The binder, an antibody Fv, covers a largely helical surface of a thioredoxin family protein from Gammaproteobacteria. This surface includes an adjoining loop and mixes charged and polar side chains with a few hydrophobic ones.

The target sequence is: MKEVKVLGTGCTKCIKTIEIISKIADELNIEVQINKVTDPETIMGYGVMTTPAIIINDVNVHSGSIPHRNEIETWLRDD

The starting design is: VH: EVQLVESGGGLVQPGGSLRLSCAASGFTFSDYYMSWVRQAPGKGPEWVANISQDGGSKHYVDSVKGRFTISRDNAKNSLYLQMNSLRAEDTAVYYCARQEGKSFYFDYWGQGTLVTVSS VL: DIQMTQSPSSLSASVGDRVTVTCRASEFIDKFLNWYQQKPGKAPKVLIYAADKLQSGVPSRFSGSGSGTDFTLTISSLQPEDFATYYCQQDLELPYTFGQGTKLEIK

Predicted complex (target, then binder):
């Protein structure tokens, strides 16, 4: 099971990012745990400069925009 | 130089089948999502299907689901579209298009191959 | 599905004019908006990606702007070779969708 953290304070892009990741996980029949991280202090602790930011298996794979669905597919299908 | 060359178009009766091919060269084919995009006469383009780098993810527009199958052979640098149960509304020029490696817009297109579905 | 509506459907303009074409998405697409040029008998060619980024090799007279739902393609000084049909296309969600096109006639 992949853990996916989405860092952001509830902006439109952050909400959309969570929606797209969840939808793609369902389409691929891949179990994911999506954790919303909205606390500013915790977000700063990850050292990201921009949100939404995406952490998969403790690796920051994307920040500063909604990721393209093709990237999400690649991340979720990789082990 | 990136090149995409489609082939396999032609005239076919409704209910028939056709297989389109796209030969790719000038880039590492296996690094890219690839799409088929069609354009009916006098109309704008319509995205039809795409396929991930290793073929593990395939997506289709609803109107072709169950009838069309996208595939790729990375060893042959080739993209395919198997079209079954063809209908008059499938009549279009079919383009092979590469999805750019970071932003995934259609950065290179072939010249297209015409598919005409008519009695 | 996300519908893309272009305006105007066609326009005529003279060489040297500043031309503006608009595109509206039916849903929020952030900057997931690309612009293509298509000349008769040819495949489309990308001009602008990510709403405002110019593709390599495309003349700087082309520019894009907008985010969210409203987008604009601008040609700052129209040239004779810019006669074409222009399409916007969203790539946030599947199915990827194109606008119906804007036909630009020079004269």
């Amino acid at each position: 099971m992949k853990e996916v953290k989405v860092l952001g304070t509830g902006c439109t892009k952050c909400i959309k990012t969570i929606e797209i990741i969840s939808k793609i996980a369902d389409e691929l029949n891949i179990e994911v745990q999506i954790n919303k991280v909205t606390d500013p202090e915790t977000i700063m602790g990850y050292g990201v400069m921009t949100t939404p930011a995406i952490i998969i298996n403790d690796v920051n794979v994307h920040s500063g925009s909604i990721p393209h669905r093709n990237e999400i597919e690649t991340w979720l299908r990789d082990d | 130089e990136v090149q995409l060359v489609e082939s396999g178009g032609g005239l076919v009766q409704p209910g028939g089948s056709l297989r389109l091919s796209c030969a790719a060269s000038g880039f590492t084919f296996s690094d890219y999502y690839m799409s088929w995009v069609r354009q009916a006469p006098g109309k704008g383009p319509e995205w039809v299907a795409n396929i991930s780098q290793d073929g593990g993810s395939k997506h289709y527009v609803d109107s072709v689901k169950g009838r069309f199958t996208i595939s790729r052979d990375n060893a042959k640098n080739s993209l395919y579209l198997q079209m079954n149960s063809l209908r008059a509304e499938d009549t279009a020029v079919y383009y092979c298009a590469r999805q750019e490696g970071k932003s995934f817009y259609f950065d290179y297109w072939g010249q297209g191959t015409l598919v005409t579905v008519s009695s | 599905d996300i519908q893309m509506t272009q305006s105007p459907s066609s326009l005529s303009a003279s060489v040297g004019d500043r031309v503006t074409v608009t595109c509206r998405a039916s849903e929020f697409i952030d900057k997931f908006l690309n612009w293509y040029q298509q000349k008769p008998g040819k495949a489309p060619k990308v001009l602008i990606y990510a709403a405002d980024k110019l593709q390599s090799g495309v003349p700087s007279r082309f520019s894009g702007s907008g985010s969210g739902t409203d987008f604009t393609l601008t040609i700052s000084s129209l040239q004779p070779e810019d006669f074409a049909t222009y399409y916007c296309q969203q790539d946030l969600e599947l199915p990827y969708t194109f606008g119906q096109g804007t036909k630009l006639e020079i004269k």

Nothing here comes from a binding experiment; every structure and outcome is computed. Positions run sequentially along each chain and follow no antibody numbering scheme. Each candidate is made from, and compared with, the template, meaning the best design so far.

Do heavy-chain S to R at position 103, light-chain F to Y at position 28 and light-chain D to V at position 30 together strengthen or weaken the modelled complex? Prediction: They weaken it greatly. In the template, heavy-chain S103 grazes target H68 and light-chain F28 rests on target T12, while light-chain D30 lies against target K13 and I66 and forms a salt bridge with K13. Valine cannot supply that charge, but the candidate has no reliable pose, and no single replacement can be blamed.

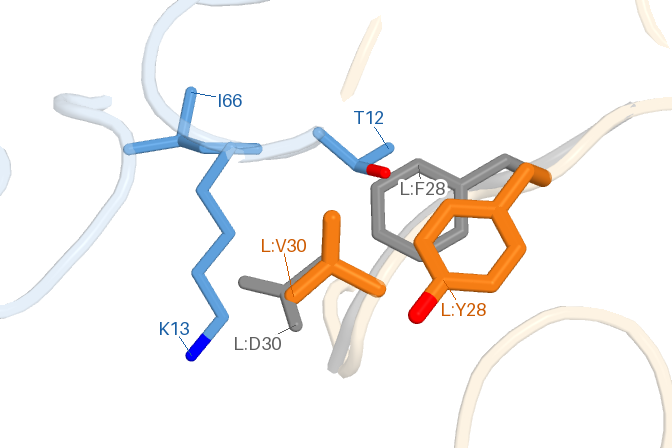
Light-chain F to Y at position 28 and D to V at position 30 are laid onto the template's pose near target T12, K13 and I66, with old side chains gray, new ones orange and target residues blue. Dashes in these pictures mark polar contacts in a single prediction; a bond that most other predictions lack is treated as absent in the text.

Is light-chain D to P at position 30 likely to strengthen predicted binding? Prediction: No, it probably weakens it severely. No dependable pose emerges. Proline removes the carboxylate that pairs with target K13 and also constrains the backbone of CDR-L1, and either effect could be responsible.

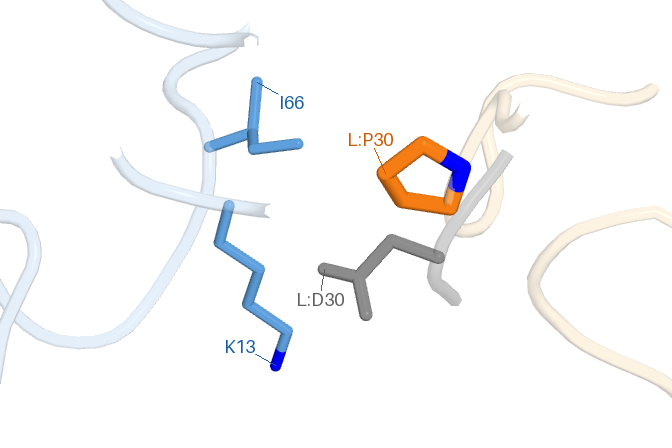
Light-chain D to P at position 30 is shown with target K13 and I66.

How should light-chain L to R at position 94 be classified: affinity-enhancing, affinity-reducing or neutral in the model? Prediction: Strongly affinity-reducing. This CDR-L3 leucine lies against target R69, whose long side chain offers a hydrocarbon stretch. A second arginine would bring positive charges together, a plausible reason why the candidate finds no convincing placement.

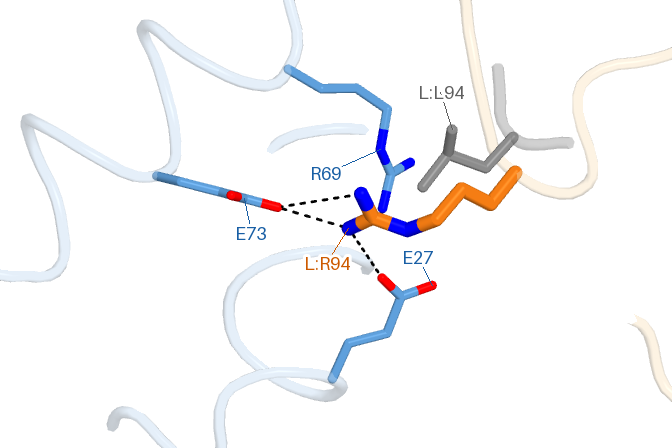
Light-chain L to R at position 94 is shown with target E27, R69 and E73.

Do heavy-chain N to F at position 50, S to D at position 57 and S to N at position 103 strengthen or weaken the computed complex? Prediction: They weaken it greatly. The original residues make only glancing contact: N50 with target N70, S57 with target L28, E73 and R77, and S103 with target H68. Phenylalanine might crowd the interface and aspartate might repel E73, but without a trustworthy pose the cause stays open.

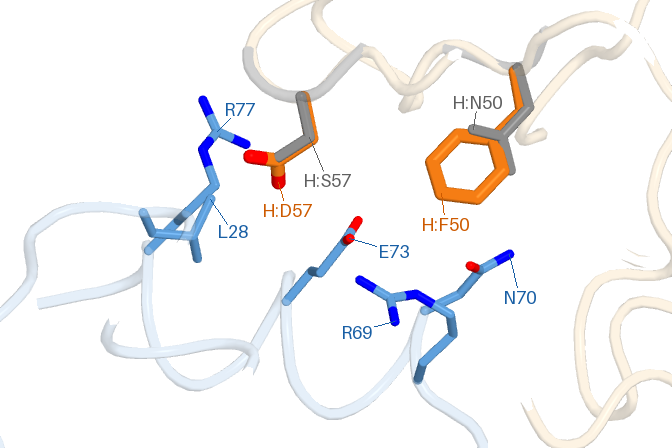
Heavy-chain S to D at position 57 and N to F at position 50 are laid onto the template's pose near target L28, R69, N70, E73 and R77.

Is heavy-chain D to G at position 54 likely to strengthen modelled binding? Prediction: No, it is probably neutral. Glycine gives up a salt bridge from CDR-H2 to target R77 and makes no lasting contact of its own. Heavy-chain S57 picks up a hydrogen bond to R77, which may compensate. The starting design remains the template.

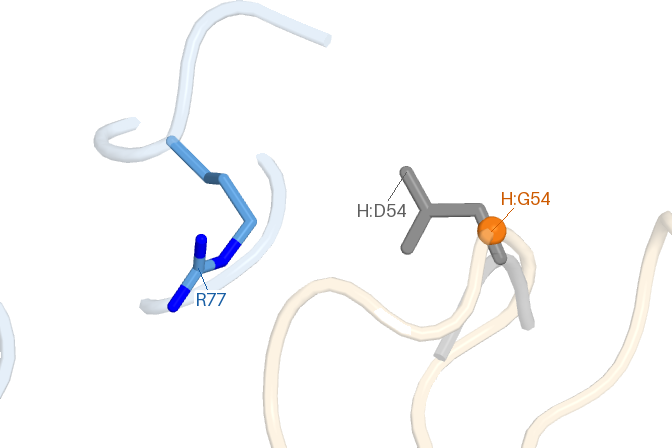
Heavy-chain D to G at position 54 is shown with target R77.

What is the expected affinity class of a candidate combining heavy-chain Y to W at position 33, heavy-chain D to R at position 54 and light-chain L to I at position 94? Prediction: Affinity-reducing. Tryptophan lies against target N70 and E73 but lacks the tyrosine's hydrogen bond to E73. Arginine forfeits the salt bridge to target R77, while isoleucine keeps the contact with target R69. New hydrogen bonds from heavy-chain S57 to E73 and R77 apparently fall short of offsetting the losses.

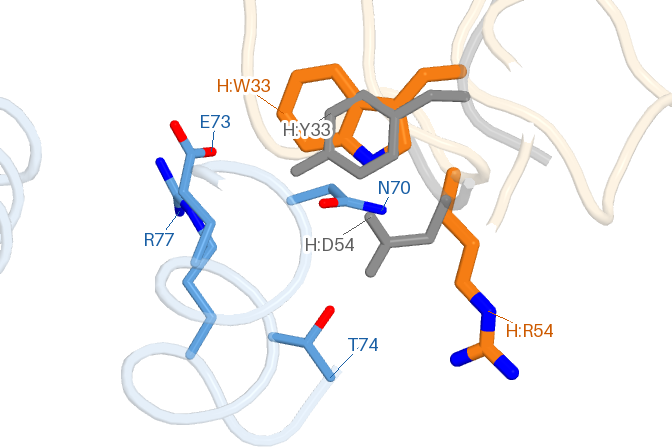
Heavy-chain Y to W at position 33 and D to R at position 54 are shown with target N70, E73, T74 and R77.

Does heavy-chain F to H at position 104 strengthen or weaken the modelled complex? Prediction: It strengthens it. The CDR-H3 phenylalanine sits against target H68, N70 and E71, all polar residues. Histidine preserves that packing and adds hydrogen bonds to N70 and E71, suggesting that this spot prefers a ring with polar atoms. This candidate becomes the template.

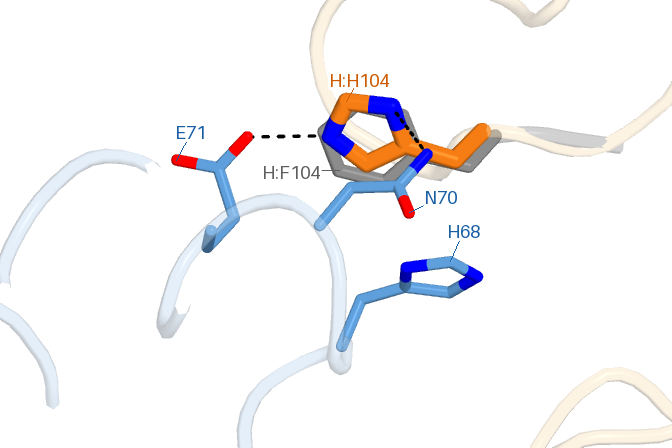
Heavy-chain F to H at position 104 is shown with target H68, N70 and E71.

Is light-chain D to N at position 30 likely to strengthen computed binding? Prediction: No, it probably weakens it severely. Asparagine has nearly the shape of aspartate but no charge, and the candidate cannot be placed with confidence. So small a chemical change points to the salt bridge with target K13 as the feature that matters.

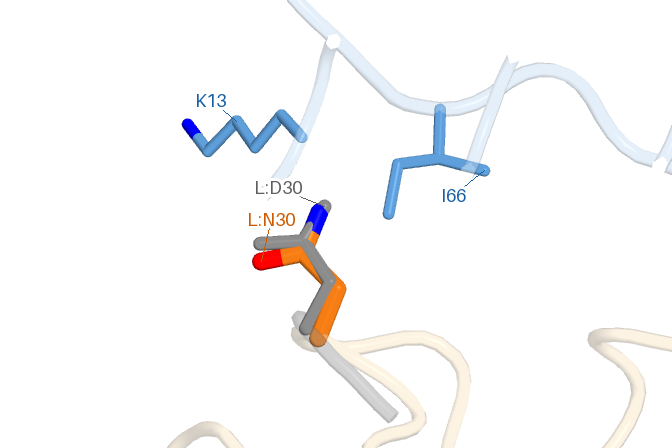
Light-chain D to N at position 30 is shown with target K13 and I66.

Does the model class heavy-chain S to L at position 57 as affinity-enhancing, affinity-reducing or neutral? Prediction: Affinity-enhancing. Serine hardly reaches target L28, E73 and R77, whereas leucine settles against them. It probably fills spare room between L28 and the hydrocarbon portions of the charged side chains. The leucine joins heavy-chain H104 in the template.

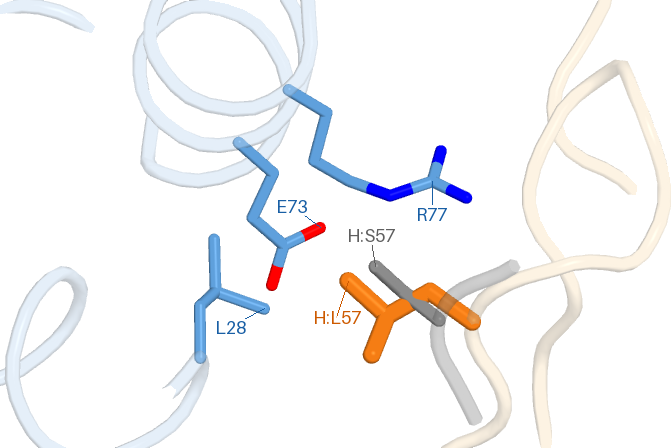
Heavy-chain S to L at position 57 is shown with target L28, E73 and R77.

Does heavy-chain Y to W at position 33, made alone, strengthen or weaken the computed complex? Prediction: It weakens it. Tryptophan still rests on target N70, but the hydrogen bond from CDR-H1 to target E73 disappears. The larger ring also seems to disturb its neighbours: heavy-chain H104 and light-chain Y96 lose their hydrogen bonds to N70, although heavy-chain Q99 gains one, and heavy-chain L57 leaves target L28.

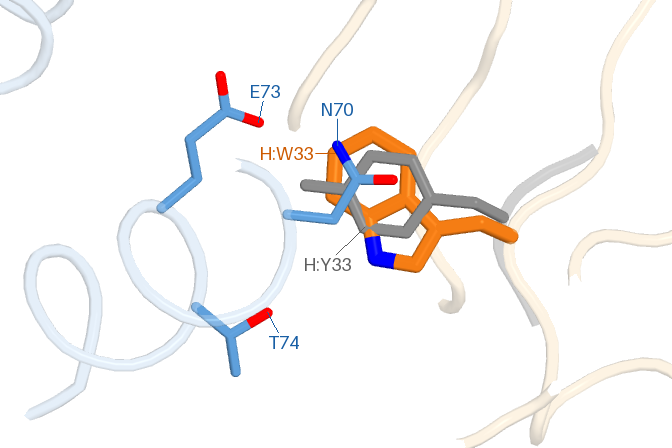
Heavy-chain Y to W at position 33 is shown with target N70, E73 and T74.

Is heavy-chain Y to D at position 33 likely to strengthen predicted binding? Prediction: No, it probably weakens it. Aspartate abandons the packing on target N70 and puts a negative charge near target E73, where tyrosine offered a hydrogen bond. Heavy-chain H104 also loses its hold on target E71. Gains elsewhere, including a salt bridge from light-chain E27 to target K16, do not appear to cover the cost.

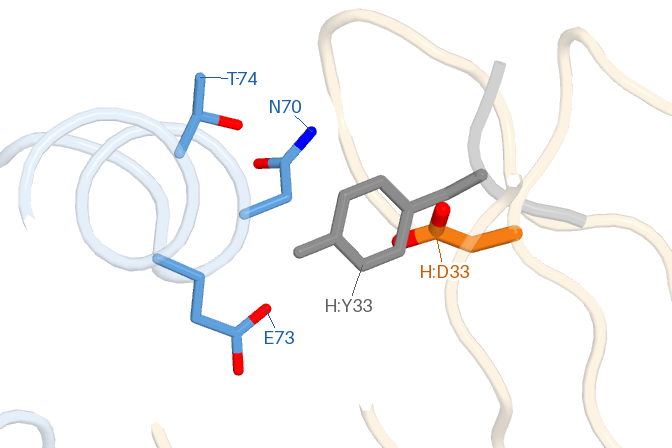
Heavy-chain Y to D at position 33 is shown with target N70, E73 and T74.

In which modelled affinity class do we put heavy-chain Y to L at position 33 together with light-chain L to G at position 92 and Y to W at position 96? Prediction: Strongly affinity-reducing. In the template, the heavy-chain tyrosine hydrogen-bonds to target E73 and the light-chain tyrosine to target N70, while L92 brushes target K16 and I20. The candidate removes both hydroxyls and the leucine side chain at position 92. It yields no credible pose, so their individual roles cannot be separated.

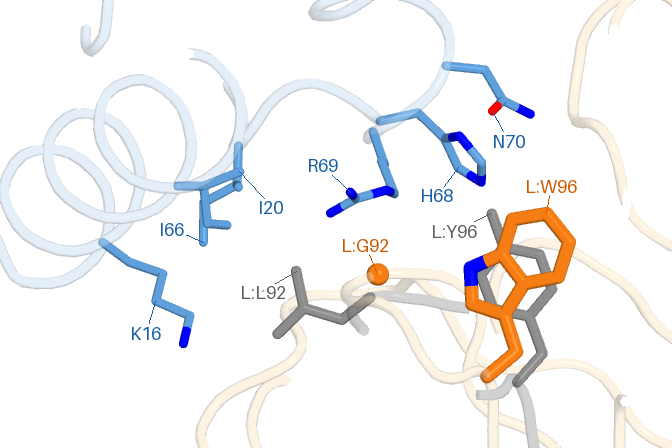
Light-chain Y to W at position 96 and L to G at position 92 are shown with target K16, I20, I66, H68, R69 and N70.

Do heavy-chain Q to R at position 53, heavy-chain S to N at position 103 and light-chain F to L at position 32 strengthen or weaken the modelled complex? Prediction: They strengthen it. Arginine hydrogen-bonds to target T74, which glutamine only skimmed, while asparagine stays as marginal to target H68 as serine was. Leucine keeps the phenylalanine's contacts with target I66 and H68 but not P67.

Nearby, light-chain F28 gains packing on target K13 and I66, and light-chain D30 gains a hydrogen bond to the I66 backbone, although light-chain Y96 loses its bond to target N70. The smaller leucine may let CDR-L1 sit closer, but the credit belongs to the set. All three replacements enter the template.

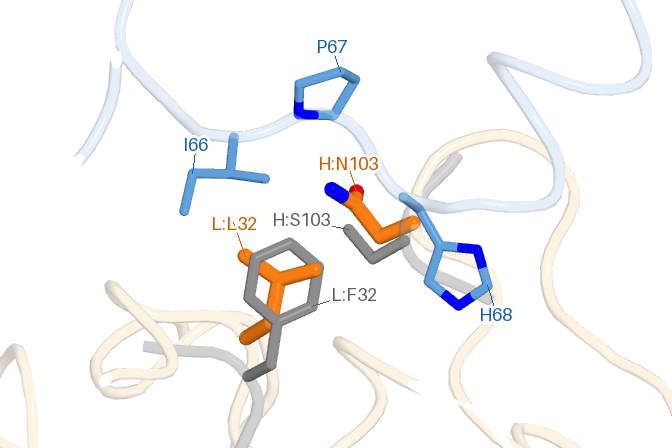
Light-chain F to L at position 32 and heavy-chain S to N at position 103 are shown with target I66, P67 and H68.

Is heavy-chain L to G at position 57 likely to strengthen computed binding? Prediction: No, it probably weakens it. Glycine loses target L28 and scarcely meets E73 and R77. The result holds despite new contacts, including a salt bridge from heavy-chain R53 to target E71. With the earlier serine comparison, this suggests that nonpolar bulk is useful here.

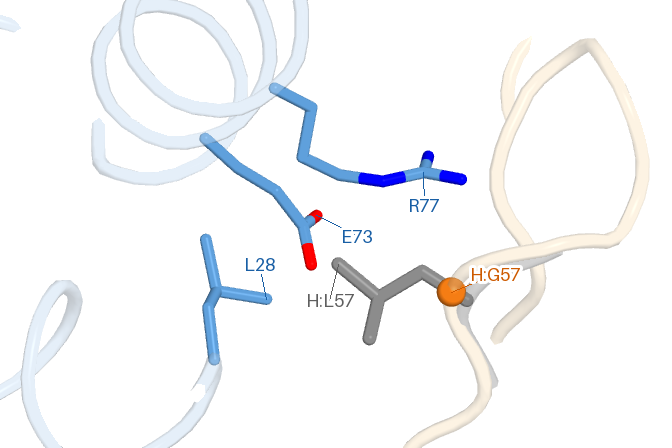
Heavy-chain L to G at position 57 is shown with target L28, E73 and R77.

How does the model classify heavy-chain Y to H at position 33 combined with light-chain L to Q at position 32 and L to T at position 92? Prediction: Strongly affinity-reducing. Histidine keeps target N70 but loses the hydrogen bond to target E73. Glutamine trades packing on target I66 and H68 for a hydrogen bond to the I66 backbone. Threonine gives up target I20 and I66 and merely grazes R69, and light-chain F28 also slips off target K13 and I66. New polar contacts seem a poor exchange for this hydrophobic cover, though no replacement is isolated.

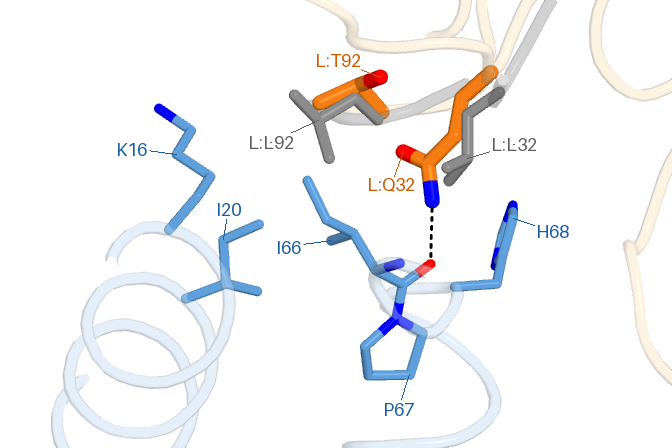
Light-chain L to Q at position 32 and L to T at position 92 are shown with target K16, I20, I66, P67 and H68.

Does light-chain L to V at position 94 strengthen or weaken the predicted complex? Prediction: It does neither. Valine still lies against target R69, so a shorter nonpolar side chain seems sufficient. Light-chain D91 gains a hydrogen bond to target H68 and light-chain E93 a salt bridge to target K23, while light-chain L32 loses H68. The template keeps its leucine.

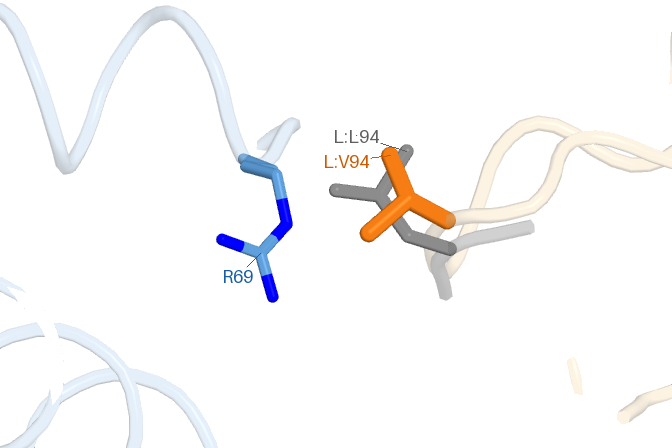
Light-chain L to V at position 94 is shown with target R69.

Is light-chain D to T at position 30 likely to strengthen modelled binding? Prediction: No, it probably weakens it severely. Threonine still touches target I66 but loses both the salt bridge to target K13 and the hydrogen bond to the I66 backbone. Light-chain F28 and L32 also lose I66, and polar gains elsewhere do not rescue the candidate. Every residue tried in place of this aspartate is uncharged, consistent with its carboxylate anchoring CDR-L1.

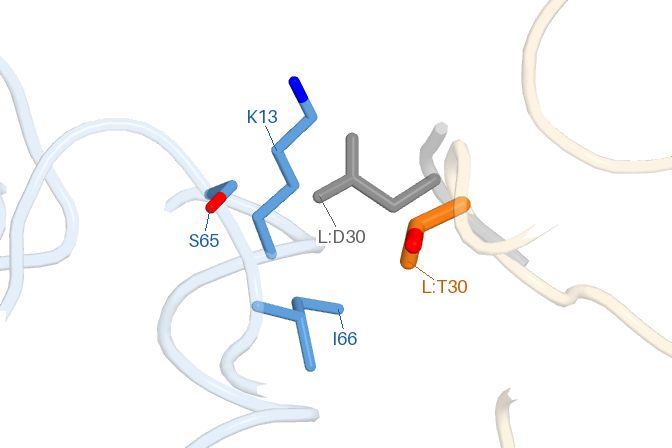
Light-chain D to T at position 30 is shown with target K13, S65 and I66.

The best design overall carries heavy-chain Q to R at position 53, S to L at position 57, S to N at position 103 and F to H at position 104, plus light-chain F to L at position 32. It is predicted to bind far better than the starting design, with a confidently modelled interface.

Its sequence is: VH: EVQLVESGGGLVQPGGSLRLSCAASGFTFSDYYMSWVRQAPGKGPEWVANISRDGGLKHYVDSVKGRFTISRDNAKNSLYLQMNSLRAEDTAVYYCARQEGKNHYFDYWGQGTLVTVSS VL: DIQMTQSPSSLSASVGDRVTVTCRASEFIDKLLNWYQQKPGKAPKVLIYAADKLQSGVPSRFSGSGSGTDFTLTISSLQPEDFATYYCQQDLELPYTFGQGTKLEIK

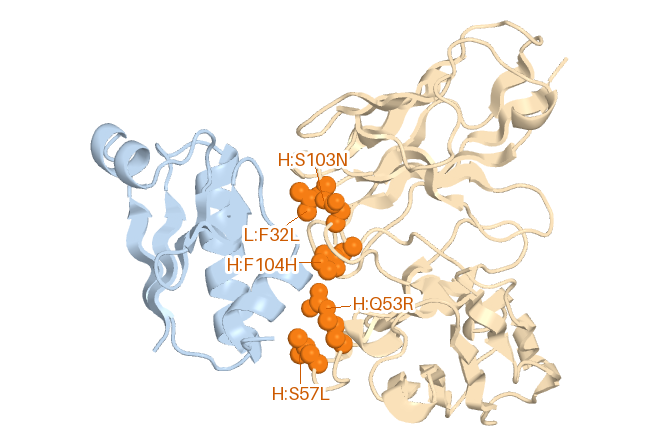
The whole final complex shows the target in pale blue, the binder in pale orange and the side chains that differ from the start as orange spheres.

What, then, does this target want from a binder? On the light chain, the predictions favor aspartate at position 30, facing target K13, with nonpolar F28, L32 and L92 around target I66. Position 94 suits leucine or valine against target R69.

On the heavy chain, they favor tyrosine at position 33 to rest on target N70 and hydrogen-bond to E73, histidine at position 104 to engage target N70 and E71, and leucine at position 57 to fill the space by target L28, E73 and R77. Heavy-chain R53 and N103, like light-chain L32, are supported only as a group, and the salt bridge from heavy-chain D54 to target R77 appears dispensable, at least with serine at position 57.

The predictions argue against removing the charge at light-chain position 30, placing arginine at light-chain position 94, putting tryptophan or aspartate at heavy-chain position 33, and shrinking heavy-chain position 57. More tentatively, they discourage swapping the hydrophobic cover over target I66 for polar side chains.